Interviewer: The binder covers a mostly helical surface of its target, a response regulator receiver protein from Spirosoma, where hydrophobic side chains lie among charged and polar ones.

The target sequence is: MSKATTRQKRKSNRLPILVIEDNADQWLIIRAVLNQCFPEVEPTWLNHTMQVRSYVDAQMRDNAKLPLLILMDLYLPTRSEGLDLLEFIKTHPTYRKMPVVVLSSSAAHEDMELAYGFSIASYIIKPGSFHDWLNCFYTFRRYWWDTVSLPLRYEA

The starting minibinder, 65 residues long, is: MTRKEIIQLLAEQLKAKGINVSKEKLDKFLKDKGISEKAISWLEYFAPEYVDSLDDDELEELINN

This is the structural model for those sequences.
């Protein structure tokens, strides 16, 4: 079972993100694609909703730096568990302000409607091919690095 | 690429980082993670990035197990 780990200080220039995904095959793809397409982020993998709750509690206790965003599956492994986790995040006094991007195999309209009801930033349907995963995460990087890096105040 | 070839590729990537791990141990590591053959086949395209993404706990598991 994977544990959340804090990266060594010599890699502290990378921006932390949370990746919440219960499927090891999907995590293997996501970690590799992020490393190729978006090397500026340091992902922390959480694979169970109770692990996420424990992680958040530890982060609050330790006054740890908040992640840039949360990338999460909607089915963890059920939709009910994913929506419960979304509610937890969005009602948490600190974590409610973090952008949540849903990355899901589901293209069902009801799933998108339910997720957007929790004010997620976006809903991404998991790609079906290697090429489409790269294209998806290249676009993801352009948005989150090029656009939402405005807190770094480099944009004139 | 076959599973055997992909495991060899991963072993070469680890060796390039100074980590010598047998193919048998690497095969067991991937199996213990529950990674399917389909997902293994994707490593043909991502082997260096996957290896670079391994955390200290995972690397220690490969060395000590």
């Amino acid at each position: 079972m994977s544990k959340a780990t804090t990266r060594q200080k010599r890699k502290s220039n990378r921006l932390p993100i949370l990746v919440i995904e219960d499927n090891a095959d999907q995590w293997l793809i996501i970690r590799a694609v992020l490393n190729q397409c978006f090397p500026e982020v340091e992902p922390t993998w959480l694979n169970h909703t109770m692990q996420v709750r424990s992680y958040v509690d530890a982060q609050m206790r330790d006054n740890a730096k908040l992640p840039l965003l949360i990338l999460m599956d909607l089915y963890l492994p059920t939709r009910s568990e994913g929506l419960d986790l979304l509610e937890f995040i969005k009602t948490h006094p600190t974590y409610r302000k973090m952008p949540v991007v849903v990355l899901s195999s589901s293209a069902a309209h009801e799933d998108m409607e339910l997720a957007y009801g929790f004010s997620i930033a976006s809903y991404i349907i998991k790609p079906g091919s290697f090429h489409d995963w790269l294209n998806c995460f290249y676009t993801f990087r352009r948005y989150w690095w090029d656009t939402v890096s405005l807190p770094l105040r480099y944009e004139a | 690429m076959t599973r055997k070839e992909i495991i060899q590729l991963l072993a070469e990537q680890l060796k390039a980082k100074g980590i010598n791990v047998s193919k048998e141990k690497l095969d067991k590591f991937l199996k213990d993670k529950g990674i399917s053959e389909k997902a293994i086949s994707w490593l043909e395209y991502f082997a260096p990035e996957y290896v670079d993404s391994l955390d200290d706990d995972e690397l220690e598991e490969l060395i000590n197990n």

What kind of evidence are we discussing?

Designer: All the structures and mutation effects are computed, and none is measured experimentally.

Interviewer: Take glutamate in place of Asp55, a binder loop residue that grazes target Arg31. Is its effect on affinity enhancing, neutral or detrimental?

Designer: Neutral, by prediction. Glutamate also only grazes Arg31, while a few contacts shift elsewhere. Keeping the same charge at a marginal contact probably changes little. The starting design remains the parent sequence, the best so far and the basis for each comparison.

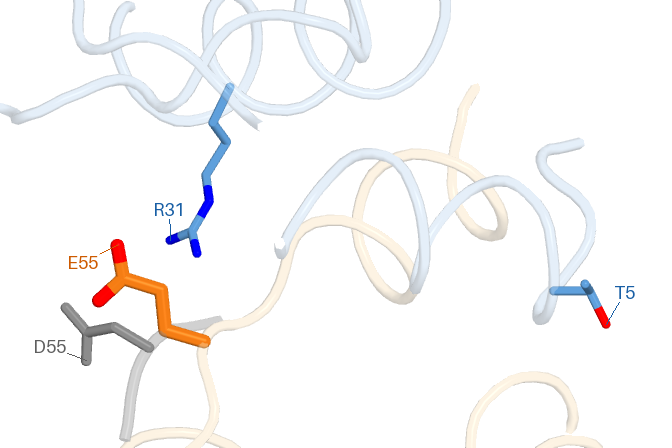
Glutamate in place of Asp55, with the old side chain gray, the new one orange, and target Thr5 and Arg31 blue. These views use one predicted model apiece and draw its polar contacts as dashes; the description keeps to bonds found in a majority of the models.

Interviewer: Binder Ile35, in a loop, rests against target Leu28. Would a variant with threonine in its place bind more weakly than the parent sequence, or more strongly?

Designer: More weakly, the prediction says. No reliable bound arrangement emerges, but the smaller, more polar threonine plausibly covers the leucine less well.

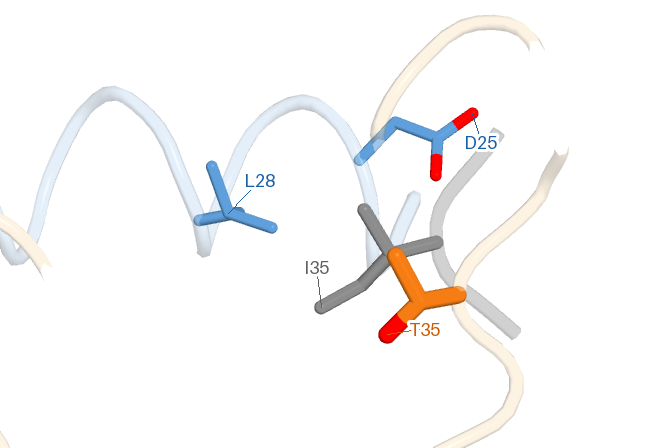
Threonine in place of Ile35, with target Asp25 and Leu28.

Interviewer: Glu58, in the binder's fifth helix, forms a salt bridge with target Arg31. What is your verdict on tyrosine in its place?

Designer: Unfavourable; predicted binding drops sharply. The variant cannot be placed on the target with confidence. Tyrosine has no negative charge, so losing the salt bridge is the likely cause.

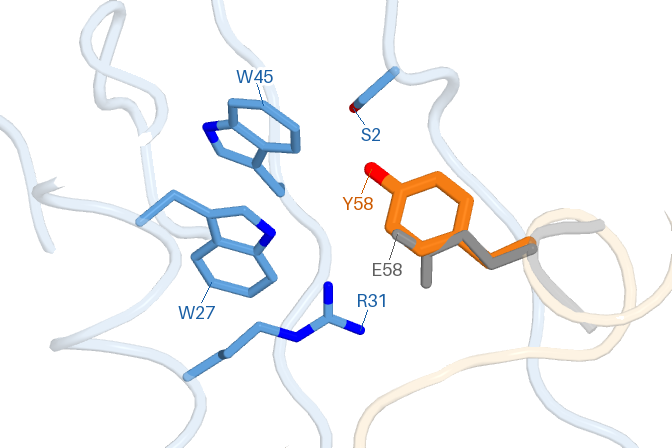
Tyrosine in place of Glu58, overlaid on the parent's pose, with target Trp27, Arg31 and Trp45.

Interviewer: Tyr50, in the binder's fourth helix, lies against target Leu28 and Arg31. Does lysine in its place cost us anything?

Designer: Yes, a great deal of predicted binding, and the docking is uncertain. Presumably it hurts to remove a broad packing surface while bringing a positive charge near arginine.

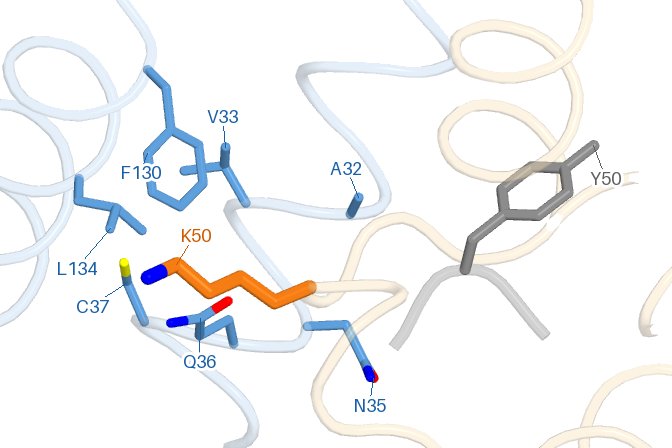
Lysine in place of Tyr50, overlaid on the parent's pose, with target residues including Ala32, Gln36 and Phe130.

Interviewer: Trp42, in the binder's third helix, contacts target Ile29, Ser129, Phe130 and Trp133, while Asp56, in its fifth, brushes target Gln8. Would glycine in place of Trp42, with serine in place of Asp56, make binding worse or better?

Designer: Much worse, as modelled, with no dependable complex to inspect. Glycine strips away a side chain and may loosen the helix, but the mutations' effects cannot be separated.

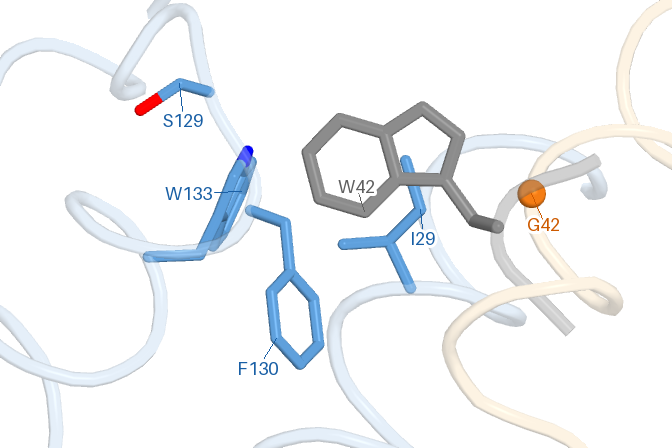
Glycine in place of Trp42, with target Ile29, Ser129, Phe130 and Trp133.

Interviewer: How would you classify histidine in place of Tyr45, which meets target Phe130 from the binder's third helix, together with phenylalanine in place of Glu58, the partner of target Arg31?

Designer: Strongly detrimental in the prediction, and the binding geometry is unresolved. Removing the salt bridge again could be enough, so this says little about histidine.

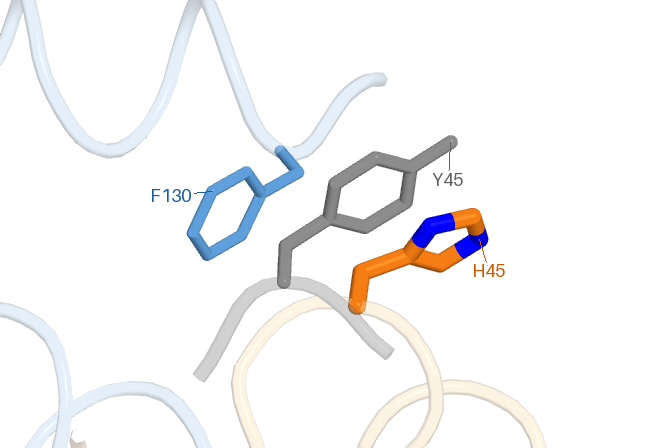
Histidine in place of Tyr45, with target Phe130.

Interviewer: Would threonine in place of Glu58, at that same bridge to target Arg31, make binding weaker or stronger?

Designer: Far weaker is the expectation, with no convincing placement on the target. A small polar residue fares poorly here just as an aromatic does, which points to the missing charge more than to bulk.

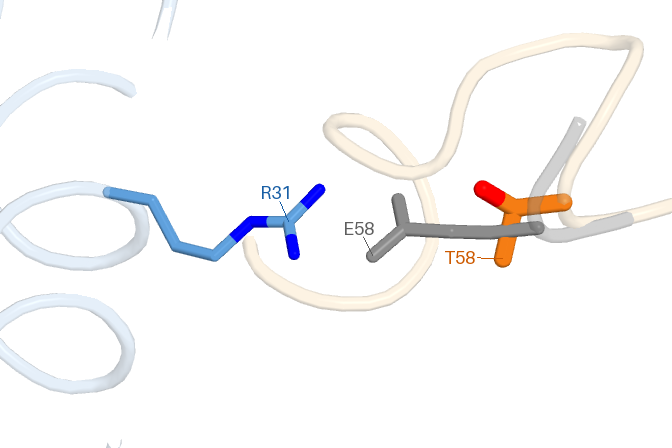
Threonine in place of Glu58, overlaid on the parent's pose, with target Arg31.

Interviewer: Binder loop residue Phe46 touches target Ala32, Val33, Gln36, Phe130 and Leu134. What verdict goes to leucine in place of Phe46, plus histidine in place of Tyr50, which covers target Leu28 and Arg31?

Designer: Unfavourable; computed binding falls steeply, and the new contacts cannot be trusted. Both side chains shrink, which may leave hydrophobic surface uncovered, though either mutation could be responsible.

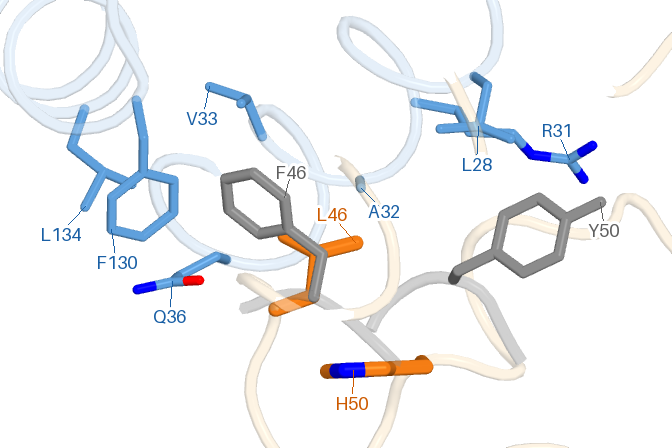
Leucine in place of Phe46 and histidine in place of Tyr50, overlaid on the parent's pose, with target residues including Leu28, Arg31, Ala32 and Phe130.

Interviewer: Ala39, in the binder's third helix, sits against target Asp25. Does glycine in its place cost any binding?

Designer: No, it brings a large predicted gain, and this variant becomes the parent sequence. Glycine only skims target Asp25 and Leu28, so the contacts alone don't explain it. Perhaps removing the methyl group lets the aspartate settle more comfortably against the binder's backbone.

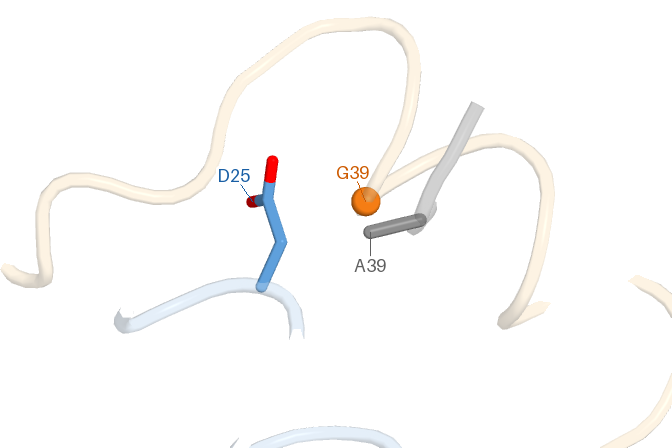
Glycine in place of Ala39, with target Asp25.

Interviewer: Binder loop residue Ser36 hydrogen-bonds to target Asp25 through backbone and side chain, and Leu43, in the third helix, leans on target Leu28. Would histidine in place of Ser36 and tryptophan in place of Leu43 make a worse binder or a better one?

Designer: A far worse one, by prediction, without a well-defined complex. Histidine may disrupt the hydrogen bonding, or tryptophan may crowd the target's leucine, or both.

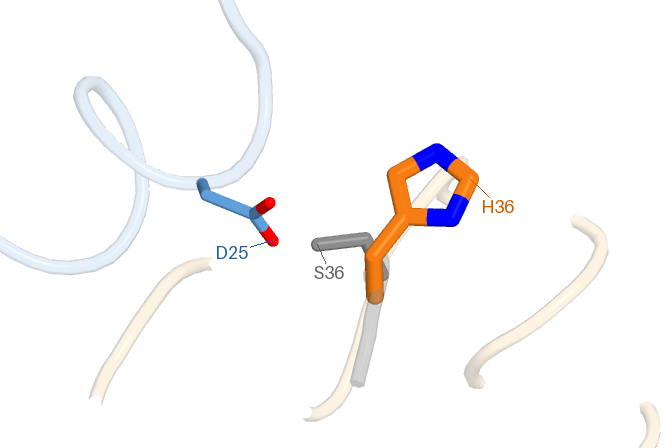
Histidine in place of Ser36, with target Asp25.

Interviewer: Classify tryptophan in place of Ile35, the binder's loop contact with target Leu28: enhancing, neutral or detrimental?

Designer: Detrimental, by a wide computed margin. Tryptophan still reaches Leu28, but binder Leu43 loses its packing with target Leu28, binder Phe46 with target Ala32, and binder Tyr50 with target Arg31. The large ring seems to push the rest of the interface out of position.

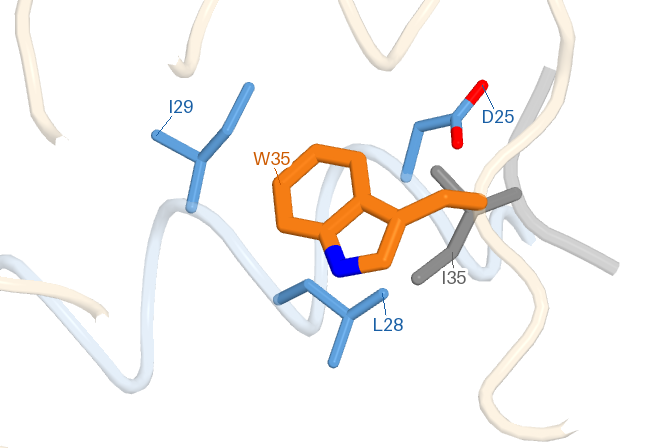
Tryptophan in place of Ile35, with target Asp25, Leu28 and Ile29.

Interviewer: Consider phenylalanine in place of Ile35, beside target Leu28, with glutamate in place of Asp56, which now has no consistent target contact. Weaker than the parent sequence, or stronger?

Designer: Weaker, according to the prediction. Phenylalanine touches target Ala24 and Leu28, while binder Glu56 stays unengaged. Binder Phe46 trades target Val33 for Leu28, and binder Glu49 loses target Ala32. Given the other variants at position 35, I suspect the ring fits less well than isoleucine, though this pair doesn't isolate it.

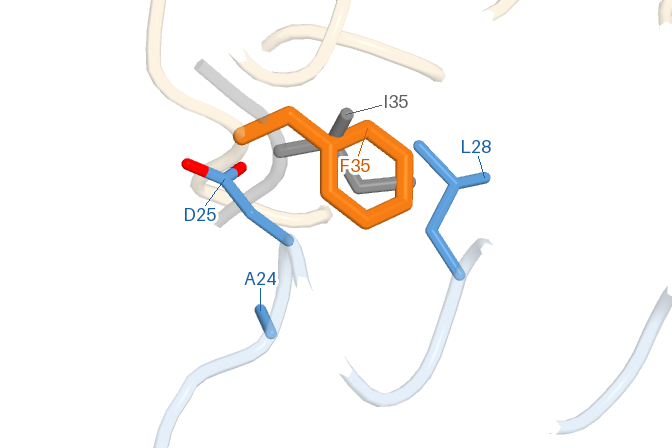
Phenylalanine in place of Ile35, with target Ala24, Asp25 and Leu28.

Interviewer: Lys33, in the binder's second helix, grazes target Ala24, and binder Trp42 lies against target Ile29, Ser129, Phe130 and Trp133. What is your verdict on asparagine in place of Lys33 with glutamine in place of Trp42?

Designer: Favourable; predicted binding goes up, and both mutations join Gly39 in the parent sequence. Asparagine still grazes Ala24, and glutamine lightly touches target Asp25 and Ile29. Binder Ile35 gains target Ala24, and binder Phe46 exchanges target Val33 for Leu28. Binder Tyr45 and Glu49 lose target Phe130 and Ala32, respectively.

With so much packing lost, the contacts don't readily explain the gain, and neither mutation can take the credit alone. Glutamine supports a helix better than glycine does, which might account for the contrast with the earlier variant at position 42.

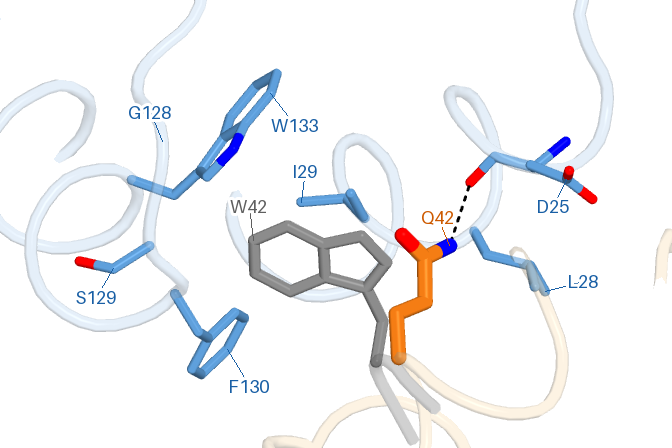
Glutamine in place of Trp42, with target residues including Asp25, Ile29, Phe130 and Trp133.

Interviewer: Binder Gln8, in the first helix, and Ile19, in a loop, make no lasting contact with the target. Does glutamate in place of Gln8, with valine in place of Ile19, cost anything?

Designer: No cost; predicted binding holds, and the parent sequence stays as it is. Neither replacement engages the target, which probably explains the indifference.

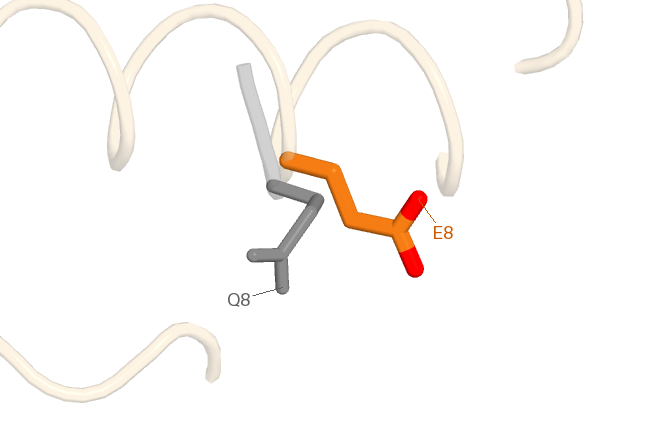
Glutamate in place of binder Gln8, with no target residue near enough to draw.

Interviewer: Would valine in place of Ile6, in the binder's first helix and also off the interface, together with valine in place of Ile19, make binding worse or better?

Designer: Neither, as computed, so they aren't carried forward. The valines make no steady target contact, and the binder apparently tolerates this small trimming.

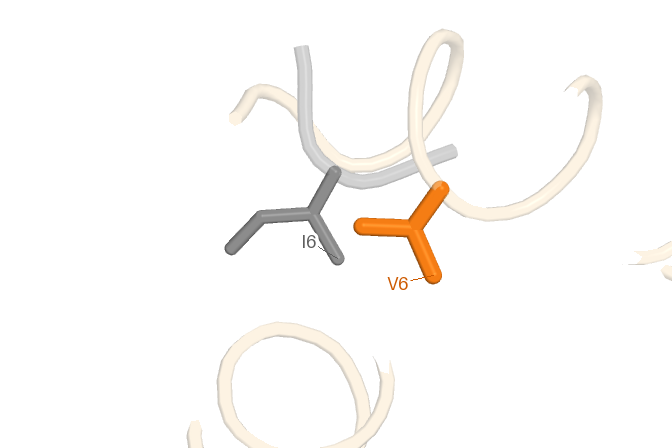
Valine in place of Ile6, with no target residue near enough to draw.

Interviewer: Ser53, in the binder's fourth helix, hydrogen-bonds to target Arg31 through backbone and side chain, and nestles against Arg31 and Asn35. How do you classify glutamine in its place?

Designer: Heavily detrimental to predicted affinity. Glutamine keeps those same contacts, but binder Tyr50 no longer lies against target Arg31. The longer side chain may disturb the fit around the arginine, so preserving hydrogen bonds is evidently not enough.

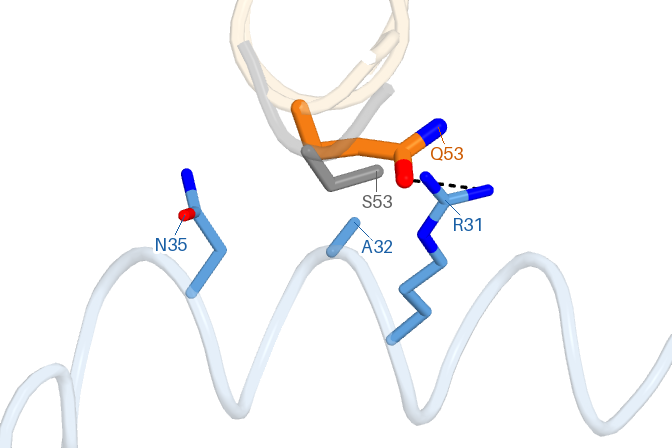
Glutamine in place of Ser53, with target Arg31, Ala32 and Asn35.

Interviewer: Binder Phe46 now touches target Leu28, Ile29, Ala32 and Phe130. Would methionine in its place, with glutamate in place of Ser53 beside target Arg31 and Asn35, bind more weakly or more strongly?

Designer: Much more weakly, the prediction suggests, and no trustworthy bound structure results. Glutamate could attract arginine, yet may be too long here, like glutamine. Flexible methionine may also be a poor substitute for a flat ring, and the blame cannot be divided.

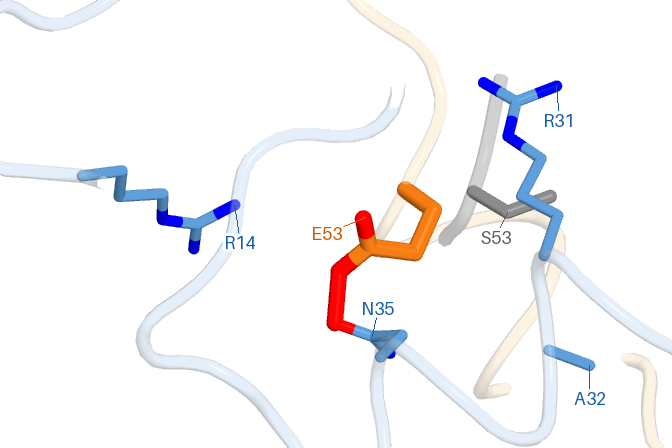
Glutamate in place of Ser53, with target Arg14, Arg31, Ala32 and Asn35.

Interviewer: What verdict would you give glutamate in place of binder Gln8 on its own, away from the interface?

Designer: Neutral; predicted binding is flat, and the mutation is not kept. Glutamate finds no stable partner on the target, so its charge is probably too remote to matter.

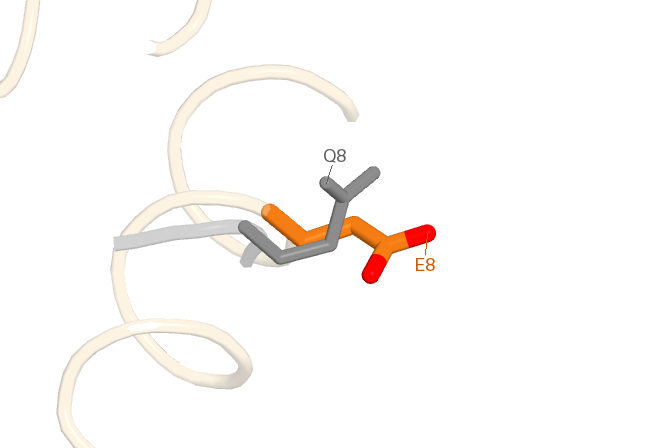
Glutamate in place of binder Gln8, with no target residue within drawing range.

Interviewer: Which design comes out best overall?

Designer: The one with asparagine in place of Lys33, glycine in place of Ala39 and glutamine in place of Trp42. Its interface is confidently modelled, and its predicted binding is far better than at the start.

Its sequence is: MTRKEIIQLLAEQLKAKGINVSKEKLDKFLKDNGISEKGISQLEYFAPEYVDSLDDDELEELINN

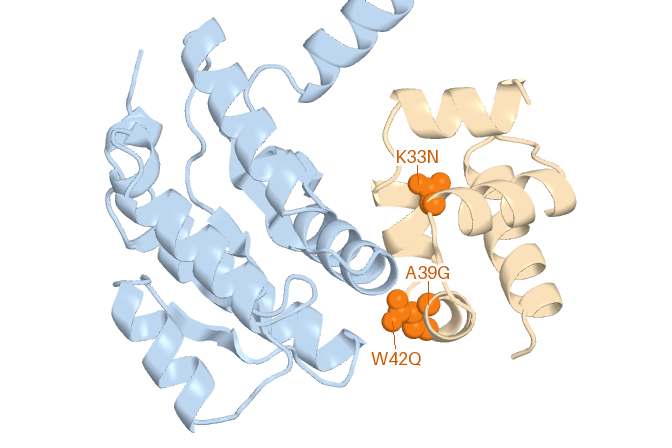
The whole final complex, with the target pale blue, the binder pale orange, and side chains that differ from the start as orange spheres.

Interviewer: So what does this target want from a binder?

Designer: The predictions favour a closely fitted hydrophobic centre between polar anchors. At target Asp25, binder Ser36 supplies hydrogen bonds, joined in the final model by the backbone of Gly39, the only mutation that improves predicted binding when tried alone. At target Arg31, they favour a negative charge at binder position 58, a small serine at 53 and the ring of Tyr50 alongside.

In between, binder Ile35, Leu43, Phe46 and Tyr50 surround target Leu28, with Phe46 extending to target Ile29, Ala32 and Phe130. Position 35 appears to want a medium-sized aliphatic side chain. The case for binder Ser36, Leu43 and Phe46 is less direct, since each changes only alongside another mutation. Binder position 42 needs no aromatic ring, at least with glutamine there and asparagine at 33, and the mutations tried at 6, 8 and 19 make little difference.

The predictions argue against removing the charge of binder Glu58, putting lysine at 50, lengthening Ser53, or making position 35 polar or bulky. Fit around the anchors seems to matter more than sheer side-chain size.